The target is the competence protein ComGF from Lactococcus.

Target sequence: MVIFALTKFLRTQFIFQSSNTDTDWQIFCEQMRAELQEDKLIKVEDNFLYVSGDKTIRYGFMGSDFRKTDGQGKGYQPMLYHLQSAKISENDKLVKITVNFQKGGTREFLYLFLEKNG

Starting nanobody, numbered sequentially along the chain: EVQLVESGGGLVQAGGSLRLSCAASGFTVSSAQSYWYRQAPGKEREWVAAIFADGSTNYADSVKGRFTISRDNSKNTVYLQMNSLKPEDTAVYYCNVEIFITPNYYEPYWGQGTQVTVSS

Computed backbone of the complex, before any changes:
């Protein structure tokens, strides 16, 4: 109960102190964690993250957004807008996504893929 | 049939300029999102520049101020003007376009690339 109240308060203060960029970033991080927890890491290649769920999913920066596509780059599901750049790297199943917003600076997301053994 | 043909690459000395062309057929460049990527030997492919359907642009930090992406709708061609070239700009440059099938669904197409070599 206290944790929920404190979390709501901190999120409200963050919105008042930050532009829409920080709100968009928090939503992106929550969406990424929810999606990646169901997936197995395939690779990080050419600044794209490939994961295996029901089908191969690709995430990455193109032009000015960070988007989700199939493994061949088809489709278009934007997840984060107004980017200057983004970088994806991987080391020992730890994926790092760094974005540089056109306005609002740099943010970093980390996700560790765990073994999925039966 | 969608085709992209890059041209304009070559050997140039540092400080020089080149203009790359990406001639498109099978679609109209004014209604697509167009990109330049490059790949140096032993490195991953990296994004260089974008021009969007509305004509706005974006650039990688490493080329901003030196490279300019543009298009000529009458020639159905996307360009990359590269000025103040450095040896680290040496790479194969790829034209890439996204053609929308619906407003929220794009299909990507790639050219075969053109070599740019910048000597010191």
């Amino acid at each position: 109960m206290v944790i929920f109240a404190l979390t709501k308060f901190l999120r409200t203060q963050f919105i008042f102190q930050s532009s829409n960029t920080d709100t968009d970033w928090q939503i992106f991080c929550e969406q990424m964690r929810a999606e990646l927890q169901e997936d197995k890491l395939i690779k990080v290649e050419d600044n794209f993250l490939y994961v295996s769920g029901d089908k191969t999913i690709r995430y990455g920066f193109m032009g000015s957004d960070f988007r989700k596509t199939d493994g061949q780059g088809k489709g278009y599901q934007p997840m984060l807008y107004h980017l200057q750049s983004a970088k994806i790297s991987e080391n020992d199943k730890l994926v790092k996504i760094t974005v540089n917003f056109q306005k609002g600076g740099t943010r970093e997301f980390l996700y560790l893929f765990l073994e999925k053994n039966g | 049939e969608v085709q992209l043909v890059e041209s304009g690459g070559g050997l140039v000395q540092a400080g020089g300029s080149l203009r790359l062309s990406c001639a498109a057929s099978g679609f109209t460049v004014s209604s697509a999102q167009s990109y330049w990527y490059r790949q140096a030997p032993g490195k991953e492919r990296e994004w260089v520049a974008a021009i969007f359907a509305d004509g706005s642009t974006n650039y990688a930090d490493s080329v901003k101020g030196r490279f300019t992406i543009s298009r000529d709708n009458s020639k159905n061609t996307v360009y990359l003007q590269m000025n103040s070239l450095k040896p680290e700009d040496t790479a194969v440059y790829y034209c890439n376009v996204e053609i929308f099938i619906t407003p929220n669904y794009y299909e990507p197409y790639w050219g075969q690339g053109t070599q740019v070599t910048v000597s010191s």

All structures and binding changes described here are computed predictions, not experimental observations.

The first candidate swaps Q to G at position 33, in the nanobody's CDR1, and is predicted to destabilize the complex severely. Q33 only grazes target R67, yet with glycine the nanobody has no reliable placement. So light a contact explains little, though glycine may loosen the loop. The starting design remains the parent sequence.

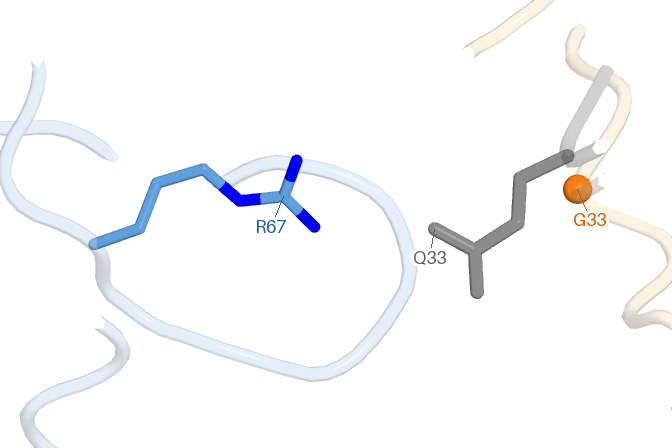
Q to G at position 33 near target R67, with the old side chain gray, the new residue orange and the target blue. These views use one predicted model apiece and draw its polar contacts as dashes; some don't hold up in repeat predictions, and the text doesn't count them.

Two CDR3 swaps come together, Y to K at position 106 and P to S at position 108, and the prediction is strong destabilization. Y106 makes a backbone hydrogen bond with target G75 and rests against target Y76, while P108 lies against target G73 and K74. The candidate finds no convincing pose, and either swap could be responsible.

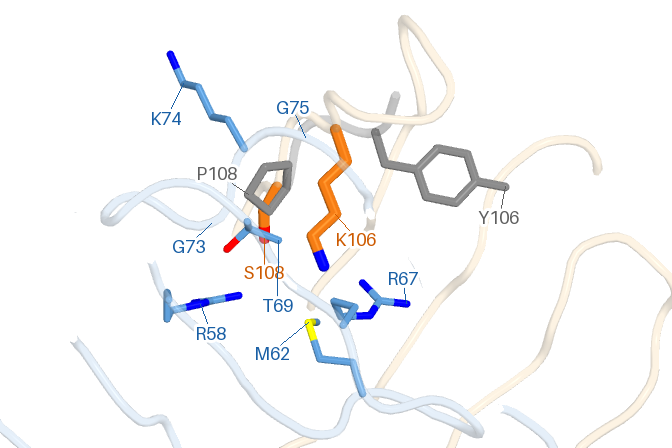
Y to K at position 106 and P to S at position 108, overlaid on the parent pose with target R58, M62, R67, T69 and G73 to G75.

On its own, Y to P at position 106 is predicted to destabilize the complex sharply, leaving the binding mode uncertain. Proline lacks an amide hydrogen and restricts the backbone, so it may disrupt the main-chain pairing with target G75.

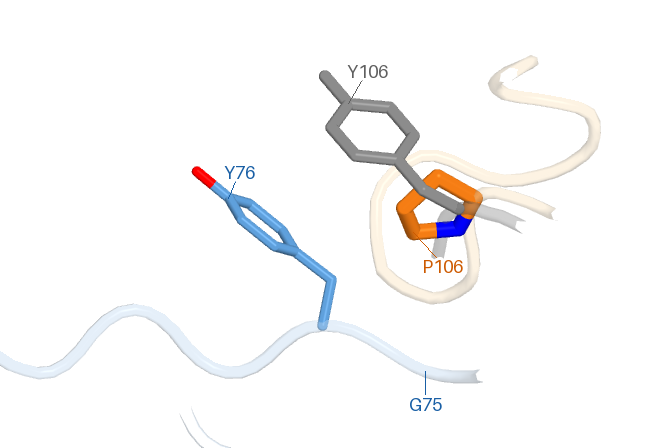
Y to P at position 106, with target G75 and Y76.

Pairing E to Q at position 98 with E to Y at position 107, both in CDR3, gives a large predicted destabilization. E98 touches target M62 and forms a salt bridge with target R67, whereas E107 only brushes target K74. No dependable pose remains. Neutralizing the salt bridge is a plausible cause, but the swaps are not separated.

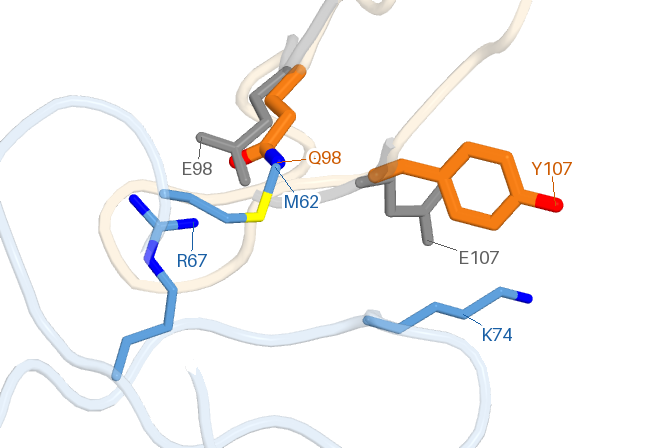
E to Q at position 98 and E to Y at position 107, overlaid on the parent pose with target M62, R67 and K74.

The next candidate combines Y to D at position 35, in CDR1, with Y to F at position 106. It is predicted to destabilize the complex greatly and cannot be placed reliably. Y35 covers target M62 and G63, an uncharged patch where burying a carboxylate could be costly. The second swap removes only a hydroxyl from the ring beside target Y76, though this candidate alone cannot assign blame.

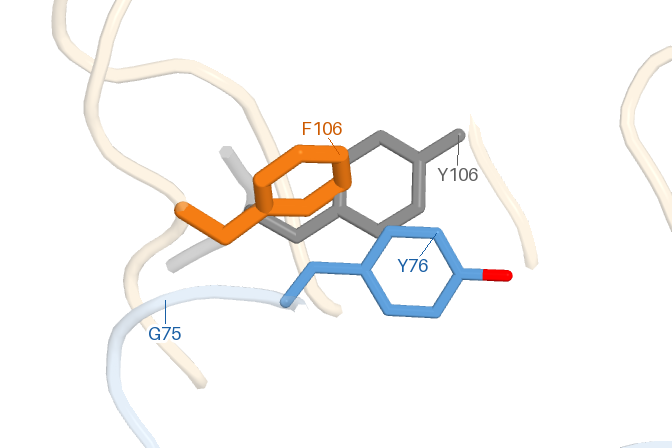
Y to F at position 106, overlaid on the parent pose with target G75 and Y76.

With Y to L at position 35 and Y to F at position 105, in CDR3, the complex is predicted to be heavily destabilized. Y35 normally meets target M62 and G63, and Y105 lies along target K74 and G75. Both replacements are hydrophobic, yet no clear pose emerges. Leucine may fit less well than a flat ring, or a lost hydroxyl may matter.

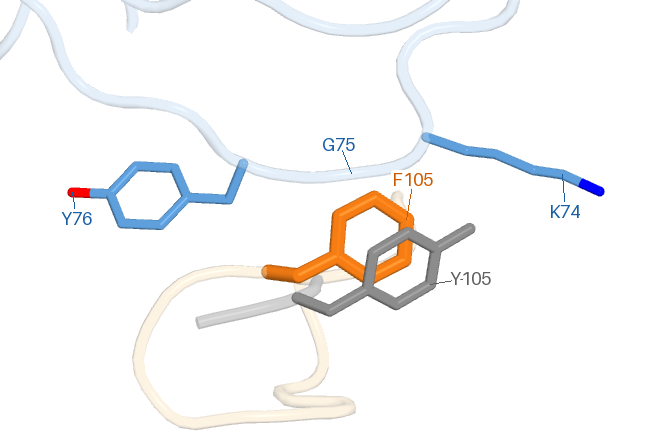
Y to F at position 105, overlaid on the parent pose with target K74, G75 and Y76.

In CDR2, N to R at position 58 is predicted to destabilize the complex severely. N58 hydrogen bonds to the backbone of target G63 and Q84, and to the Q84 side chain. Arginine leaves the pose unresolved, probably because its long, charged side chain cannot reproduce the close geometry of a small amide.

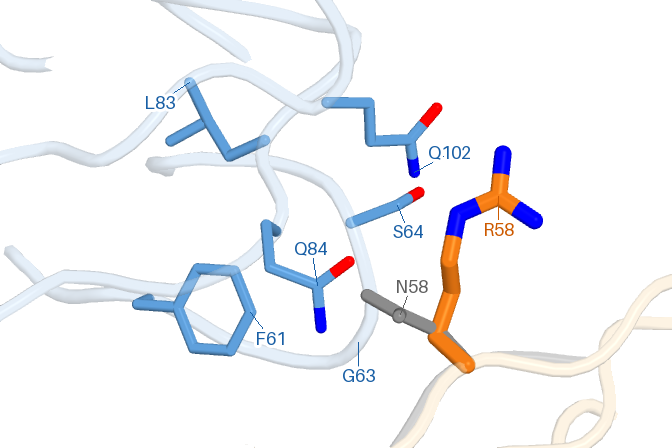
N to R at position 58, overlaid on the parent pose with target residues including G63, S64 and Q84.

Swapping P to Y at position 108 brings strong predicted destabilization. The compact proline sits against target G73 and K74, and with tyrosine there is no trustworthy placement. The larger ring may not fit, or CDR3 may need proline's rigidity.

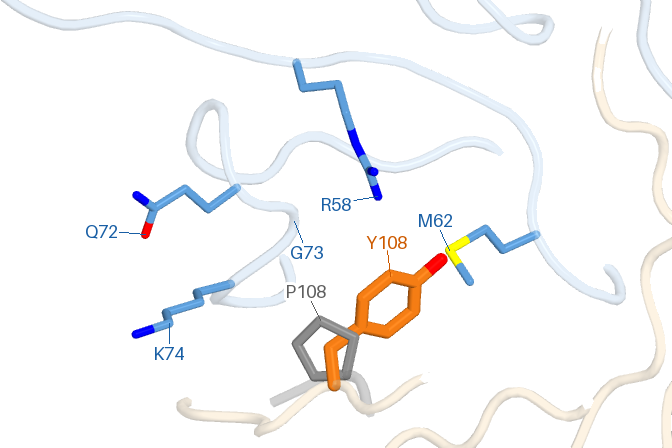
P to Y at position 108, overlaid on the parent pose with target R58, M62 and Q72 to K74.

Taken alone, Y to F at position 106 is predicted to stabilize the complex. F106 keeps the backbone bond to target G75 and the contact with target Y76, and now also presses against G75. The hydroxyl appears dispensable, which points to aspartate 35 as the problem in the earlier pair. F106 enters the parent sequence.

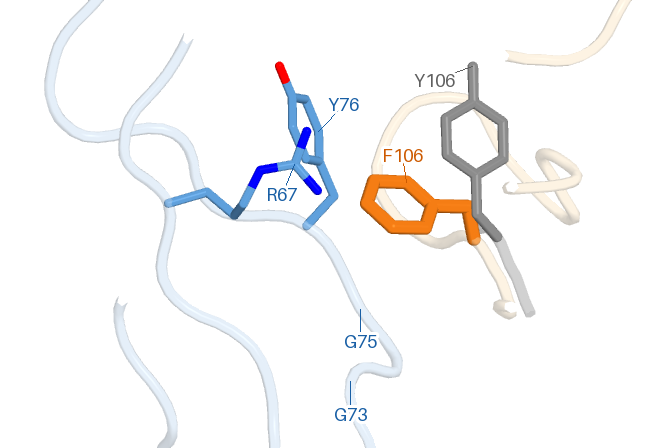
Y to F at position 106, with target R67, G73, G75 and Y76.

Two CDR2 swaps, A to E at position 50 and F to L at position 52, are together predicted to destabilize the complex greatly. A50 just reaches target G63, and F52 covers target G63 and S64. The candidate has no well-defined pose. Crowding a charge into a small space and removing a flat ring are both possible causes.

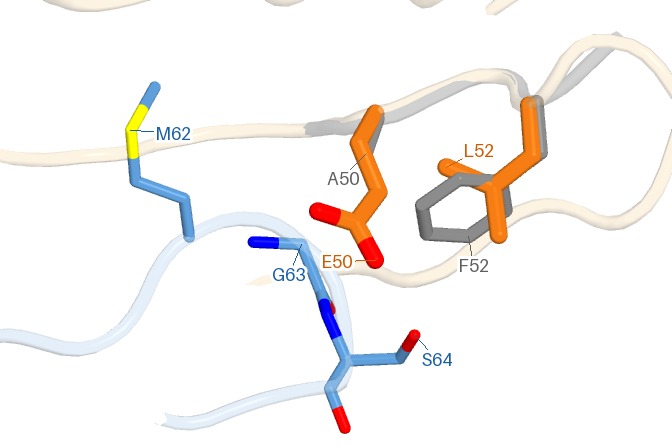
A to E at position 50 and F to L at position 52, overlaid on the parent pose with target M62, G63 and S64.

In CDR3, N to D at position 104 comes with Y to W at position 105, and the pair is predicted to stabilize the complex. Where N104 only skims target G75 and Y76, D104 forms a backbone-to-backbone hydrogen bond with Y76. W105 keeps the contacts with target K74 and G75, using a broader ring. Either the added bond or the larger surface could help, and both swaps join the parent sequence.

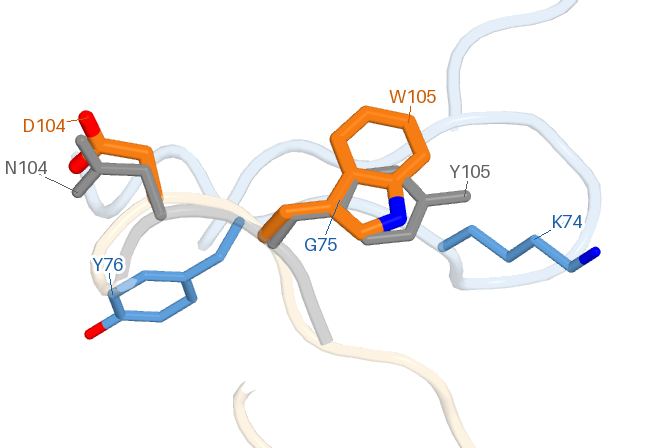
N to D at position 104 and Y to W at position 105, with target K74, G75 and Y76.

Changing Y to W at position 59, in CDR2, leaves predicted stability essentially unchanged. Both residues hydrogen bond to target Q84 through their backbone, so a larger ring may have little to add. The parent sequence keeps Y59.

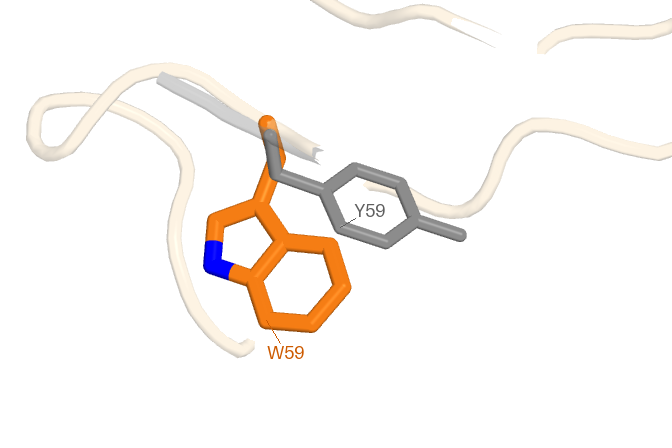
Y to W at position 59, with no target residue near enough to draw.

The swap of F to M at position 106 is predicted to destabilize the complex. The backbone bond to target G75 survives, but methionine does not contact target Y76. Elsewhere, nanobody F100 meets that tyrosine and nanobody Y37 meets target M62, while nanobody F52 loses target S64. The gains apparently fail to offset the cost of this rearrangement, and F106 stays.

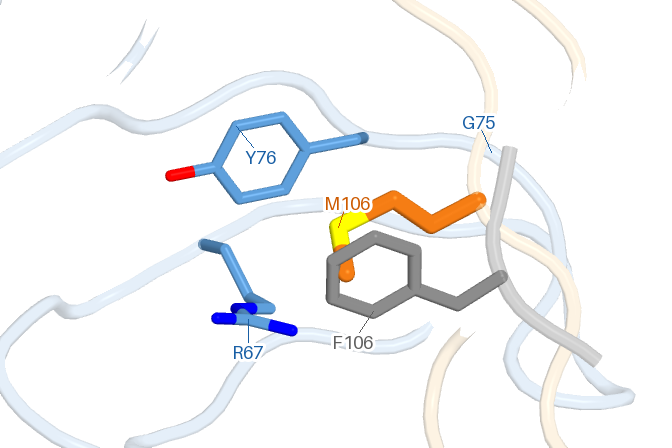
F to M at position 106, with target R67, G75 and Y76.

For P to R at position 108, the prediction is severe destabilization. The fit of proline against target G73 and K74 gives way to an uncertain pose. A positive charge near that lysine may hurt, but neutral tyrosine also fares badly, so bulk or lost rigidity is the more general explanation.

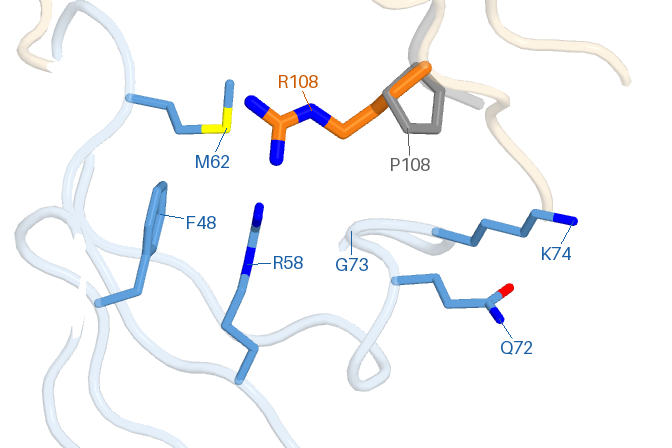
P to R at position 108, overlaid on the parent pose with target F48, R58, M62 and Q72 to K74.

A candidate carrying Y to D at position 35 and Y to S at position 59 is predicted to destabilize the complex strongly. In the parent sequence, Y35 contacts target M62 and the Y59 backbone bonds to target Q84; the candidate cannot be positioned with confidence. This fits a need for tyrosine at position 35, although serine 59 may contribute.

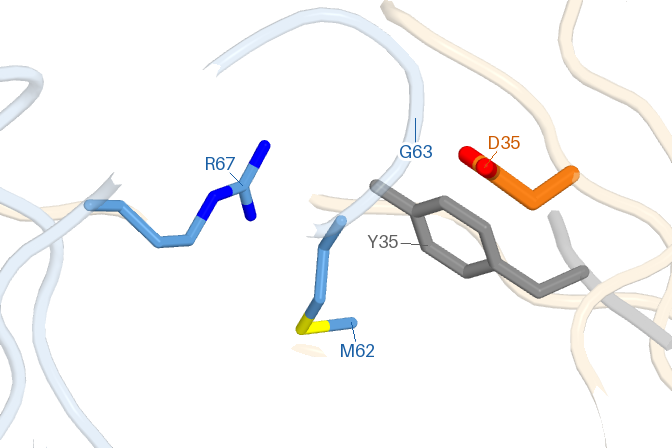
Y to D at position 35, with target M62, G63 and R67.

The single swap of Y to P at position 59 produces a large predicted destabilization. The backbone bond to target Q84 persists, and nanobody E107 even gains a salt bridge with target K74, so the contacts do not explain the result. Proline may strain the nanobody's own backbone.

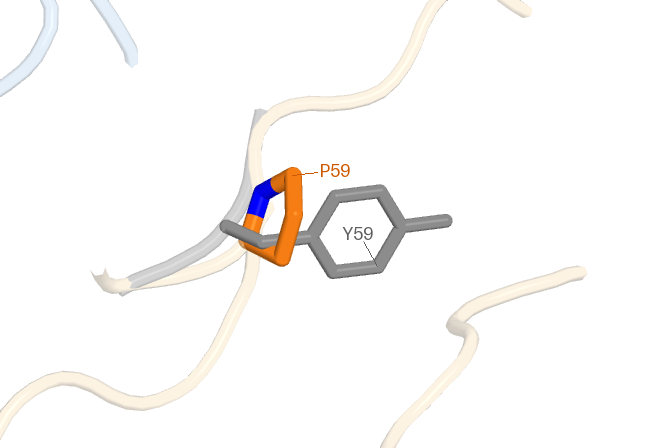
Y to P at position 59, with no target residue within drawing range.

Next, F to A at position 106 is predicted to stabilize the complex. Alanine retains the backbone bond to target G75 and gives up the contact with target Y76, which nanobody F100 takes over. Methionine allows the same handover with a poorer outcome, so that alone cannot explain the gain. A small side chain may let the loop settle more comfortably. A106 joins the parent sequence.

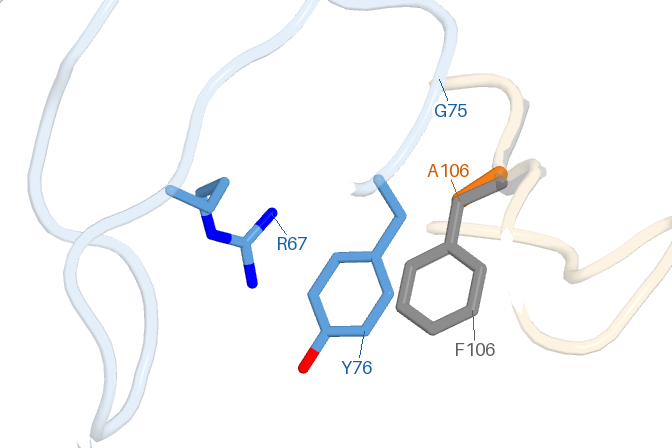
F to A at position 106, with target R67, G75 and Y76.

Swapping D to Y at position 104 is predicted neither to stabilize nor to destabilize the complex appreciably. The main-chain bond with target Y76 holds with either residue, suggesting that the negative charge is unimportant here. D104 is retained.

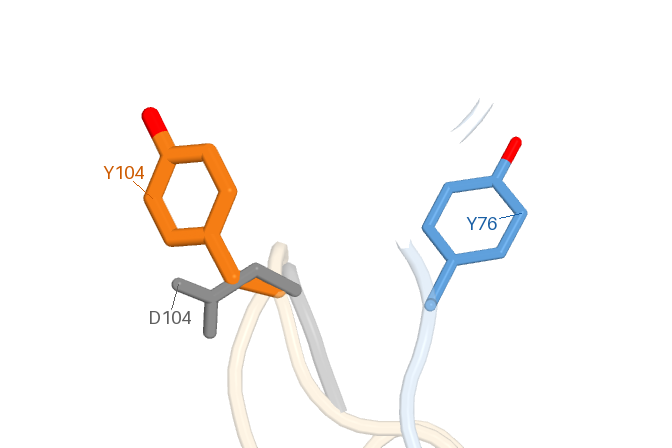
D to Y at position 104, with target Y76.

In CDR3, F to W at position 100 is predicted to destabilize the complex sharply. F100 rests against target Y76, whereas the tryptophan candidate has no credible pose. The indole may be too large for the space, and the swap is dropped.

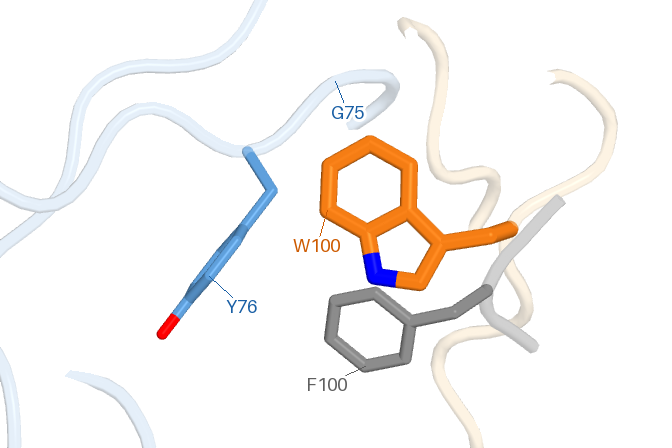
F to W at position 100, overlaid on the parent pose with target G75 and Y76.

The best design carries N to D at position 104, Y to W at position 105 and Y to A at position 106. It is predicted to form a far more stable complex than the starting nanobody, with a confidently modelled interface.

Final sequence: EVQLVESGGGLVQAGGSLRLSCAASGFTVSSAQSYWYRQAPGKEREWVAAIFADGSTNYADSVKGRFTISRDNSKNTVYLQMNSLKPEDTAVYYCNVEIFITPDWAEPYWGQGTQVTVSS

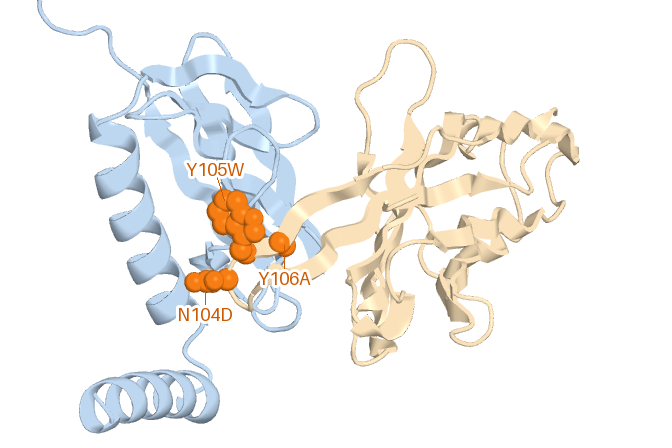
The final complex, with the target pale blue, the nanobody pale orange and the side chains that differ from the start as orange spheres.

Against ComGF, the predictions favor a CDR3 whose backbone pairs with the target loop from G73 to Y76. Nanobody positions 104 and 106 supply the main-chain hydrogen bonds. Position 104 accepts aspartate or tyrosine, while 106 does best with alanine, less well with phenylalanine, and worse with methionine or especially proline. Around them, the favored design has phenylalanine at 100 against target Y76, a broad aromatic at 105 along target K74 and G75, and proline at 108 against target G73 and K74.

Elsewhere, the predictions favor a short amide at nanobody position 58 to link target G63 and Q84. They also support keeping the aromatic Y35 and F52 over target M62 to S64, and the acidic E98 opposite target R67, though these three are changed only in paired swaps. Nanobody framework residues E44, R45 and W47 together contact target E45, D46 and F61, and remain untested. The swaps to avoid, by these predictions, are glycine at 33, arginine at 58, proline at 59 or 106, tryptophan at 100, bulky residues at 108, and probably an acid at 35 or 50.